User: The target is a RidA family protein from bacteria.

Target sequence: MLDIHNIWQAFVLSVFLVSAPGMTYTVYMTLYTISGGGRFEKAGSYCRVKRVGPFVFVAGLTSMQANGKVYAPYEIYRQSVFIFDKIEDLLAEVGCKMRHIVRTRAFVTDMRDAGGFIRCHGEVFKGIEPVLTGVQAGLTTPGMMVEIEVDAIIHGKKGKISLK

Starting minibinder: ITFILLNALEELAAKGVERATVDDVVDFFRDDMGASEEDAERLRKKAEEVFKELDGKELAVSDLIARVREIIANL

Computed backbone of the complex, before any changes:
């Protein structure tokens, strides 16, 4: 298992804003990239989690396990629970919490089964209420019922955000 | 503690299991719910925290569920 401190590279993105004459604004943003460890990530130039300042993006996850088996095949509620558990762990790696999620997108293989995903989403996001889009789509492996991606914005109690 | 531990405990309760050890919960998640060894070990760590908090090696499944729900409510 890779230690997060050993694979983590952070650099400050410097942005110079030019405004009214005699003024310059500088915004420094934290950049985090979390690899999923997939063999195609390097070839395709993509990652599992990207954080830029308070903005966090998590790539689509399914219930695929490290052993190559789909967790809870054909059981969308159980798959949804499993996926959100993984999302929570990934968000924690970049200092983000489930309550910071502002958007969820779900790709379901059969909309007739979407009720199980909706139940799970309602339980997970009680009091958080991210925007949600769900669509029907084909997925890569038999037994997969859902793939979920999320966007988050890290904020404090009063909606304060930091661009550091 | 995650929602997946709660789900495993609720499934145990639905099967009529009244009391459980950490091993019982982990074995159920791996063997009955189809989790990988890696995911079962992640669950074990979370379950151990709850069992320690409740100071017991064998506990009522209902007590475990109640505590995990309380933890989730404070996330």
């Amino acid at each position: 298992m890779l230690d997060i401190h050993n694979i983590w590279q952070a650099f400050v993105l410097s942005v110079f804003l030019v405004s009214a004459p005699g003024m310059t604004y500088t915004v420094y943003m934290t950049l985090y990239t979390i690899s999923g460890g997939g063999r195609f990530e390097k070839a395709g130039s993509y990652c599992r989690v990207k954080r830029v300042g308070p903005f966090v993006f998590v790539a689509g996850l399914t219930s695929m396990q490290a052993n190559g088996k789909v967790y809870a095949p054909y059981e969308i509620y159980r798959q949804s629970v499993f996926i959100f558990d993984k999302i929570e762990d990934l968000l924690a790696e970049v200092g983000c919490k489930m309550r910071h999620i502002v958007r969820t997108r779900a790709f379901v293989t059969d909309m007739r089964d979407a009720g199980g995903f909706i139940r799970c989403h309602g339980e997970v996001f009680k009091g958080i209420e991210p925007v949600l889009t769900g669509v029907q789509a084909g997925l890569t492996t038999p037994g997969m019922m859902v793939e979920i991606e999320v966007d988050a914005i890290i904020h404090g109690k009063k909606g304060k955000i930091s661009l550091k | 503690i995650t929602f997946i531990l709660l789900n495993a405990l609720e499934e145990l309760a639905a099967k009529g299991v009244e009391r459980a050890t950490v091993d019982d919960v982990v074995d159920f998640f791996r063997d009955d719910m189809g989790a990988s060894e890696e995911d079962a070990e992640r669950l074990r760590k979370k379950a151990e925290e709850v069992f320690k908090e409740l100071d017991g090696k064998e506990l009522a499944v209902s007590d475990l569920i109640a505590r995990v729900r309380e933890i989730i409510a404070n996330l």

Expert: However plausible they seem, the structures and binding effects that follow are all predictions, not measurements.

User: Tag the mutant with arginine in place of both Phe3 and Ala35 of the binder: better, worse or tie.

Expert: Worse, by prediction. The changes put positive charges on the first helix and in the loop after the second. Neither the starting design nor the mutant can be placed reliably on the target, so no contacts explain the drop.

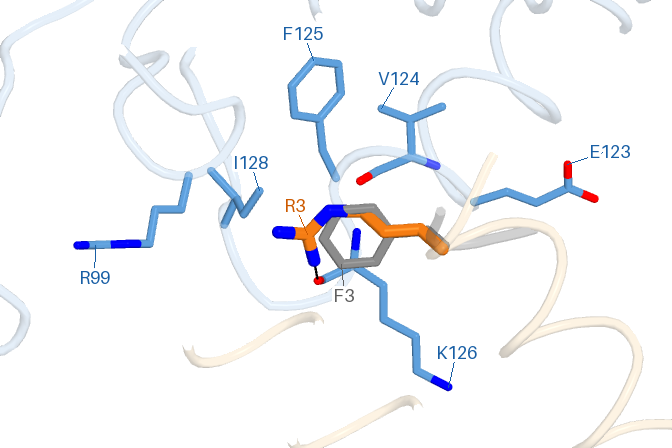
Arginine in place of binder Phe3 near target Glu123, Val124 and Phe125, with the old binder laid onto the new pose, the old side chain gray, the new one orange and target residues blue. The close-ups each come from a single predicted structure, whose polar contacts are dashed; some don't hold up in repeat predictions, and the text doesn't count them.

User: Tell me plainly whether tyrosine in place of both Glu38 and Asp39 helps or harms binding.

Expert: It harms predicted binding. Two acidic side chains on the binder's third helix become large aromatic ones, but the binder's position stays uncertain, and so does the cause. The starting design remains the current lead.

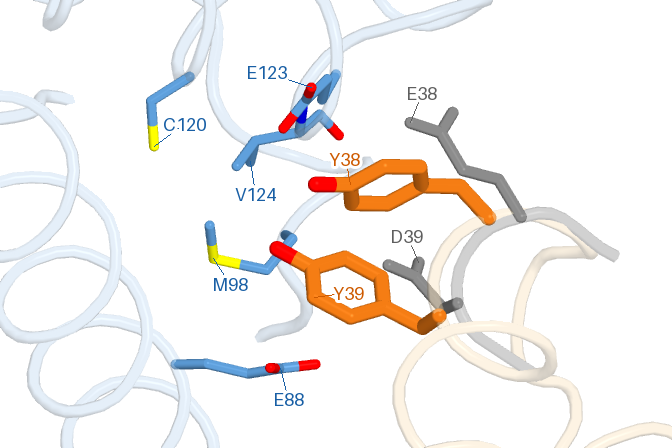
Tyrosines in place of binder Glu38 and Asp39 near target Glu88, Met98 and Val124, with the old binder laid onto the new pose.

User: Does binding get worse or better with leucine in place of Gly34?

Expert: Worse, the prediction suggests. Glycine allows loop turns that leucine adopts less easily, so the binder's loop may be strained. Without a dependable model of the complex, that is only a guess.

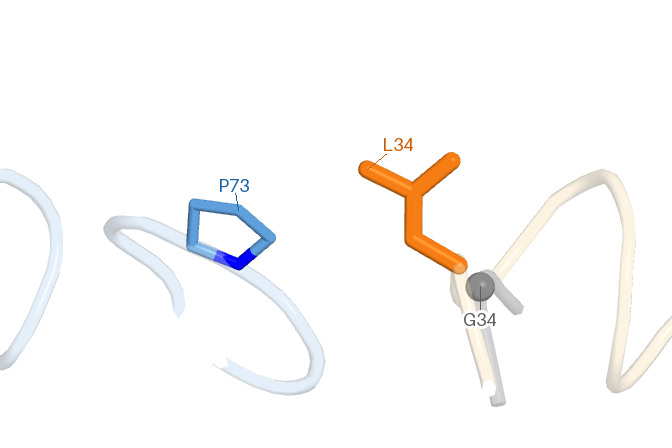
Leucine in place of binder Gly34, shown with target Pro73.

User: Any binding benefit from phenylalanine in place of Asp39?

Expert: None. It's a predicted liability. Trading a charge for a hydrophobic ring on the third helix still gives no settled binding mode to interpret, and the starting design stays.

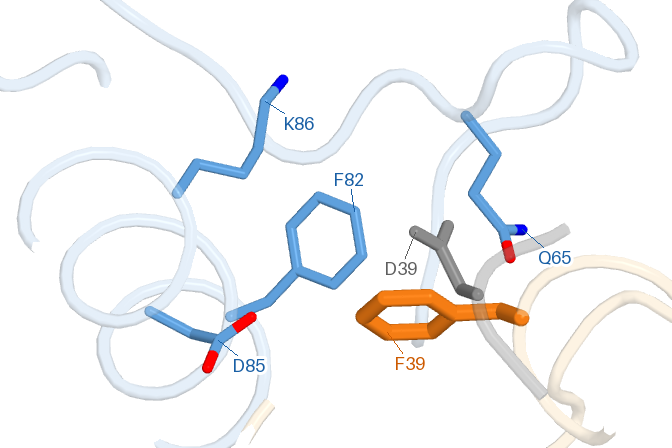
Phenylalanine in place of binder Asp39, shown with target Gln65, Phe82, Asp85 and Lys86.

User: How does methionine in place of Ile1, with leucine in place of Phe3, look for binding?

Expert: Very promising: predicted binding improves greatly, and this mutant becomes the current lead. The binder now takes a well-defined position. The backbones of its Met1 and Leu3 hydrogen-bond to target Asp85, and Leu3 rests against target Phe84 and Asp85.

The start of a helix exposes backbone NH groups, which suit a carboxylate such as Asp85. Leucine may fit where the bulkier phenylalanine cannot, letting that end approach, but the changes come together and neither earns the credit alone.

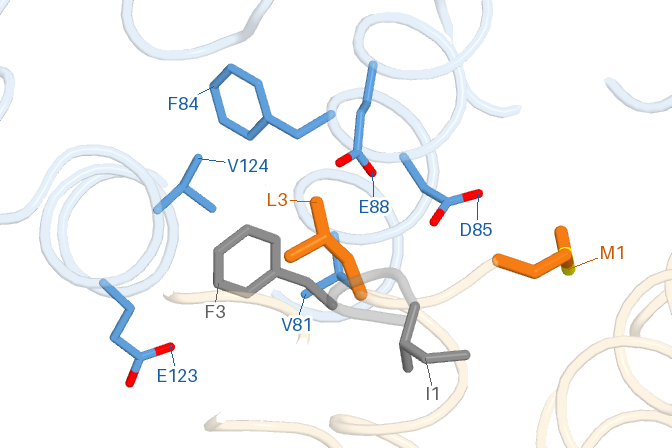
Methionine and leucine in place of binder Ile1 and Phe3, shown with target Val81, Phe84, Asp85 and Glu88.

User: Is this binder improved by methionine in place of Ile4 and tyrosine in place of Leu75?

Expert: It appears not; modelled binding worsens. On the first helix, Met4 keeps isoleucine's contacts with target Phe82 and Asp85, reaches target Tyr71 and Val81, and adds a backbone hydrogen bond to Asp85. At the binder's tail, Leu75 only grazes target Glu88 and Lys97, whereas Tyr75 hydrogen-bonds to Glu88 and lies against it and target Met98.

However, binder Phe29 loses target Tyr71, and binder Met33 loses both Tyr71 and Arg78. The local gains may come at the second helix's expense.

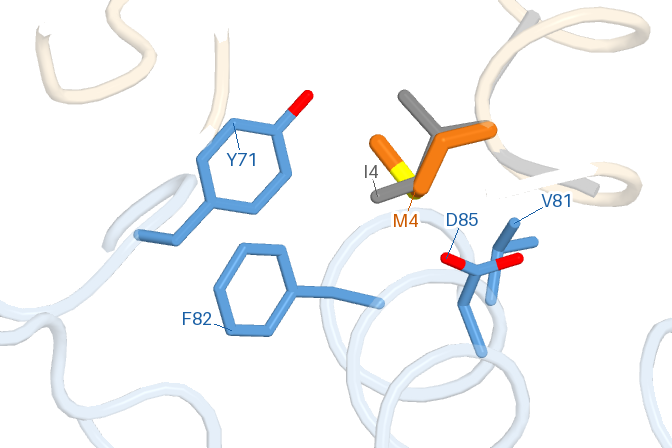
Methionine in place of binder Ile4, shown with target Tyr71, Val81, Phe82 and Asp85.

User: Better, worse or tie for glutamine in place of Asn7?

Expert: Worse, as computed. Asn7, on the first helix, touches target Val81. The longer glutamine also reaches target Arg78, and binder Ile4 picks up Val81. These added contacts don't explain the decline.

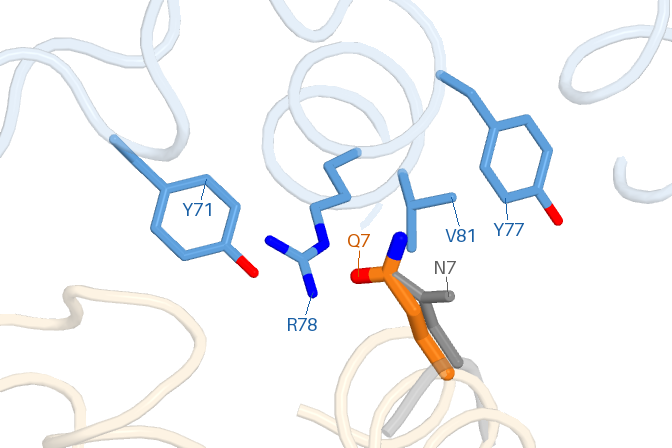
Glutamine in place of binder Asn7, shown with target Tyr71, Arg78 and Val81.

User: Does arginine in place of Ile4, with tyrosine in place of Asp39, help or harm?

Expert: It harms predicted binding badly. In the current lead, both binder residues lean on target Phe82, and Ile4 also meets target Asp85. The mutant has no reliable placement. A partly buried charge at position 4 or crowding at position 39 could be responsible.

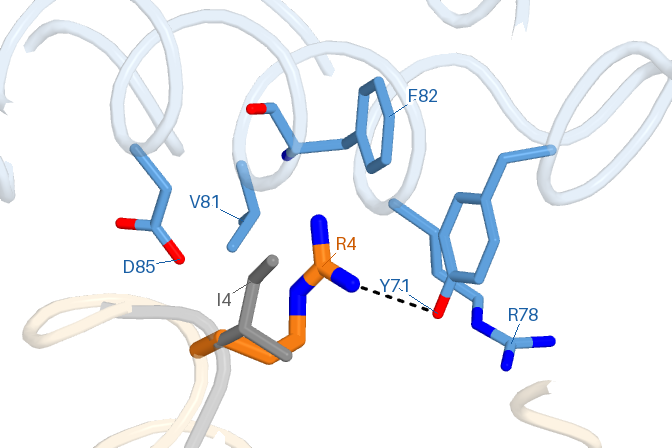
Arginine in place of binder Ile4, shown with target Tyr71, Arg78, Phe82 and Asp85.

User: Can you tell me whether binding gets worse or better with tyrosine in place of Phe29?

Expert: It is expected to get worse. Either ring, on the second helix, sits against target Tyr71, and the added hydroxyl finds no hydrogen bond to the target. Binder Ile4 gains target Val81 while binder Asp39 loses target Phe82, so the hydroxyl may shift the fit without offering much in return.

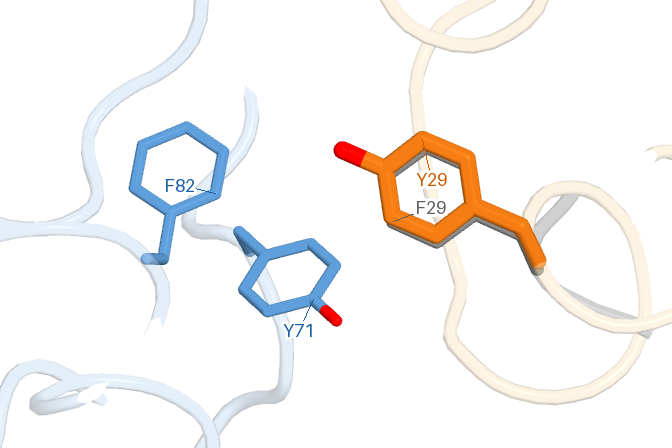
Tyrosine in place of binder Phe29, shown with target Tyr71 and Phe82.

User: Any benefit from aspartate in place of Leu3 together with tyrosine in place of Phe29?

Expert: None. The pair is a severe predicted liability. Binder Leu3's hold on target Phe84 and Asp85, and Phe29's on target Tyr71, give way to an uncertain complex. Tyr29 alone does less harm, which points to the aspartate: it removes hydrophobic surface and probably repels target Asp85 and Glu88.

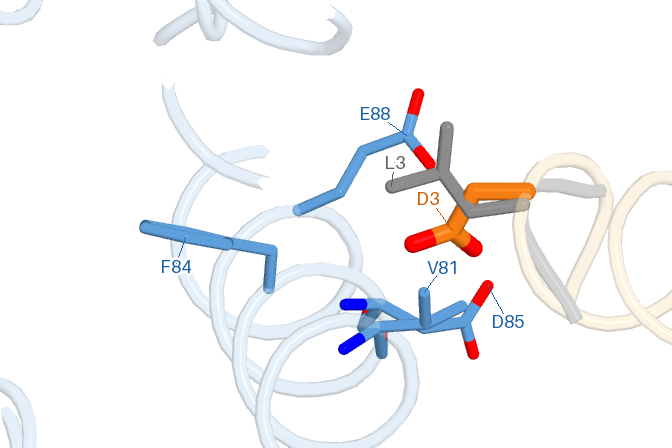
Aspartate in place of binder Leu3 near target Phe84, Asp85 and Glu88, with the mutant laid onto the earlier design's pose.

User: How do arginine in place of Asn7 and isoleucine in place of Phe28 look?

Expert: Very poor; computed binding deteriorates sharply. In the current lead, Asn7 touches target Val81 and Phe28 just brushes target Arg78, while the mutant docks nowhere convincingly. Arg7 might repel Arg78, or losing the ring might loosen the binder's second helix; the effects can't be separated.

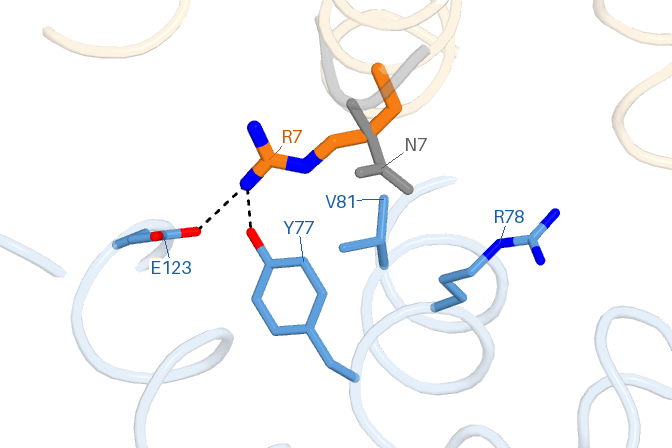
Arginine in place of binder Asn7, shown with target Tyr77, Arg78, Val81 and Glu123.

User: Is the binder improved by phenylalanine in place of Thr2 and glutamate in place of Met33?

Expert: Apparently not; predicted binding worsens. On the second helix, Glu33 replaces methionine's packing against target Tyr71 and Arg78 with a hydrogen bond to the former and a salt bridge to the latter. But Thr2's backbone bond to target Asp85 goes, and Phe2 makes no lasting contact.

Binder Leu3 also lets go of target Phe84 and Asp85, while binder Met1 settles against them and Val81. Rearranging the start of the first helix may cost more than the new charge pair returns.

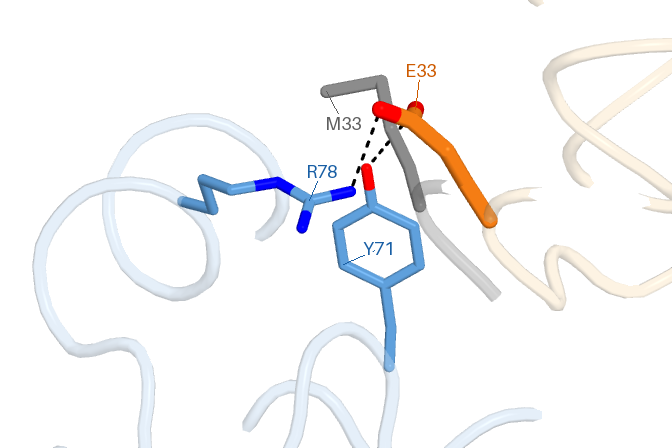
Glutamate in place of binder Met33, shown with target Tyr71 and Arg78.

User: Tag methionine in place of Ile4 on its own: better, worse or tie.

Expert: Worse, in the prediction. Met4 again adds target Tyr71 and Val81 to isoleucine's Phe82 and Asp85, but binder Ser36 loses its packing with target Asn67, and binder Asp39 with Phe82. Both Met4 mutants shed contacts elsewhere, suggesting that compact isoleucine lets the rest of the binder sit better.

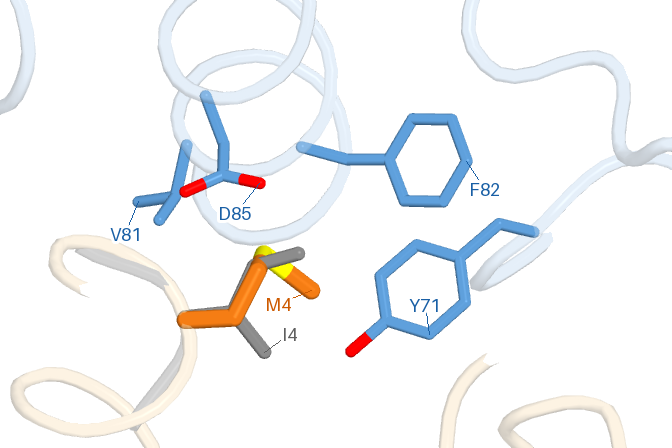
Methionine in place of binder Ile4, shown with target Tyr71, Val81, Phe82 and Asp85.

User: Tell me plainly whether glycine in place of Met1, with glutamine in place of Asn7, helps or harms.

Expert: It helps predicted binding, and both changes join Leu3 in the current lead. Where Met1's backbone bonds to target Asp85, Gly1's also reaches target Asp89. Gln7 keeps target Val81, adds Arg78 and hydrogen-bonds to Tyr71. Binder Thr2 gains hydrogen bonds to target Glu88 and binder Ile4 meets Tyr71, though binder Met33 loses Arg78.

Since Gln7 alone fares worse, glycine seems to make the difference, by itself or in partnership. Its flexibility and lack of a side chain may let the amino terminus nestle among the target's acids.

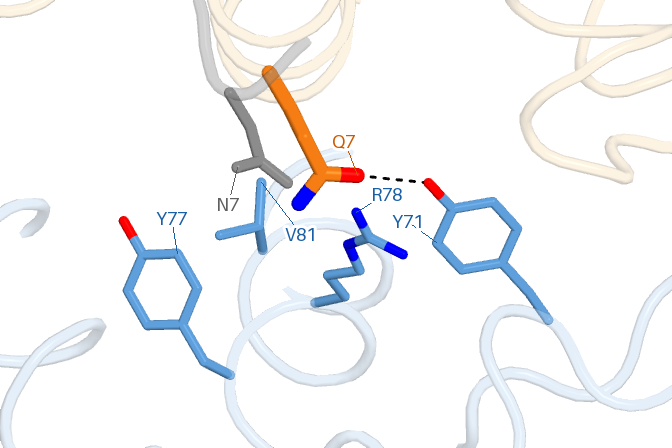
Glutamine in place of binder Asn7, shown with target Tyr71, Tyr77, Arg78 and Val81.

User: Does binding get worse or better with proline in place of Ser36?

Expert: Far worse, according to the prediction. This loop serine lies against target Gln65 and Asn67, with a backbone hydrogen bond to Gln65. With proline, the binder has no trustworthy position. Proline lacks a backbone NH and restricts the chain, so it may break that bond or reshape the entry to the third helix.

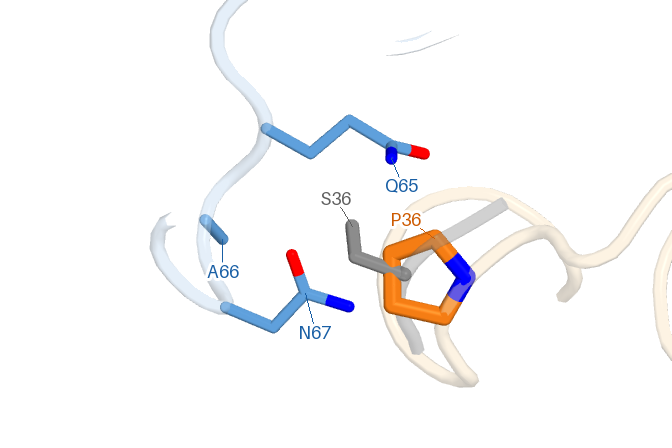
Proline in place of binder Ser36, shown with target Gln65, Ala66 and Asn67.

User: Any binding benefit from tyrosine in place of Leu75 by itself?

Expert: Yes, a predicted benefit, and the current lead takes it on. In the design carrying Gly1 and Gln7, Leu75 already rests on target Glu88 and Met98. Tyrosine keeps that packing and adds a hydrogen bond to Glu88, which probably outweighs binder Ile4's loss of target Tyr71. The earlier setback with Tyr75 may therefore reflect its partner Met4, although the background differs too.

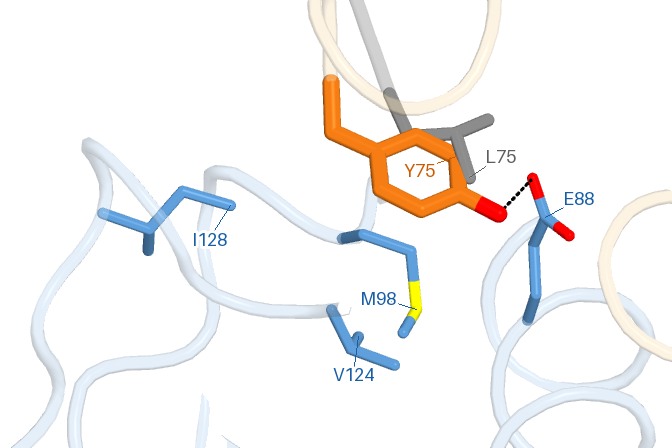
Tyrosine in place of binder Leu75, shown with target Glu88, Met98, Val124 and Ile128.

User: How do tyrosine in place of Glu11 and histidine in place of Ala35 look for binding?

Expert: Very poor; modelled binding falls steeply. Glu11, on the first helix, forms a salt bridge with target Arg78, whereas Tyr11 finds no stable partner. In the loop, Ala35 hardly reaches target Gln65, while His35 hydrogen-bonds to target Tyr71 and presses against it and Phe82.

Binder Gly1 gains a backbone-to-backbone bond with target Asp85, but binder Ile4, Gln7 and Phe29 lose their packing with target Phe82, Arg78 and Tyr71, respectively. The missing salt bridge, histidine displacing its neighbours, or both could be at fault. Neither change is kept.

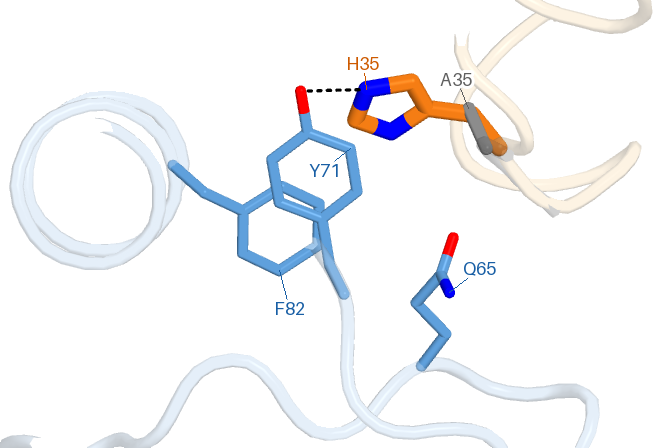
Histidine in place of binder Ala35, shown with target Gln65, Tyr71 and Phe82.

User: Which design is best overall?

Expert: The one with glycine in place of Ile1, leucine in place of Phe3, glutamine in place of Asn7 and tyrosine in place of Leu75. It is predicted to bind far better than the start, with a confidently modelled interface.

Its sequence: GTLILLQALEELAAKGVERATVDDVVDFFRDDMGASEEDAERLRKKAEEVFKELDGKELAVSDLIARVREIIANY

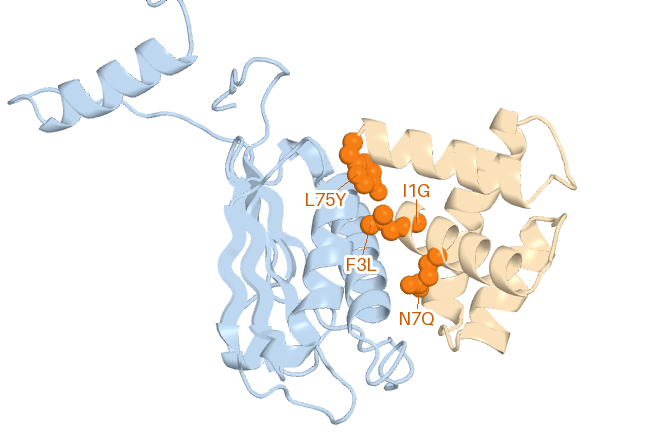
The whole final complex, with the target pale blue, the binder pale orange and side chains that differ from the start as orange spheres.

User: What does this target want from a binder?

Expert: The predictions favor the start of a helix seated on the target's acidic patch. The backbone of binder residues 1 to 4 hydrogen-bonds to target Asp85, with a small Gly1 also reaching target Asp89 and a polar Thr2 reaching target Glu88. Compact aliphatic side chains suit the next positions: Leu3 against target Phe84 and Val124, and Ile4 against target Phe82.

Further along, they favor glutamine at position 7, when paired with Gly1, for target Tyr71, Arg78 and Val81, and tyrosine at position 75 for target Glu88 and Met98. The best design also keeps complementary charges, with binder Glu11 facing Arg78 and the untested binder Arg42 facing Asp85 and Asp89. Its Phe29 meets Tyr71, its Gly34 and Ser36 offer backbone bonds to target Gln65, and its Glu38 and Asp39 rest on target Ala66 and Phe82.

The predictions disfavor aspartate at binder position 3, methionine at 4, tyrosine at 29 and proline at 36. Arginine at 4 or 7 and replacing Thr2 or Glu11 are suspect too, though seen only alongside other changes. Extra contacts at one position are no guarantee of better predicted binding, especially when established ones disappear elsewhere.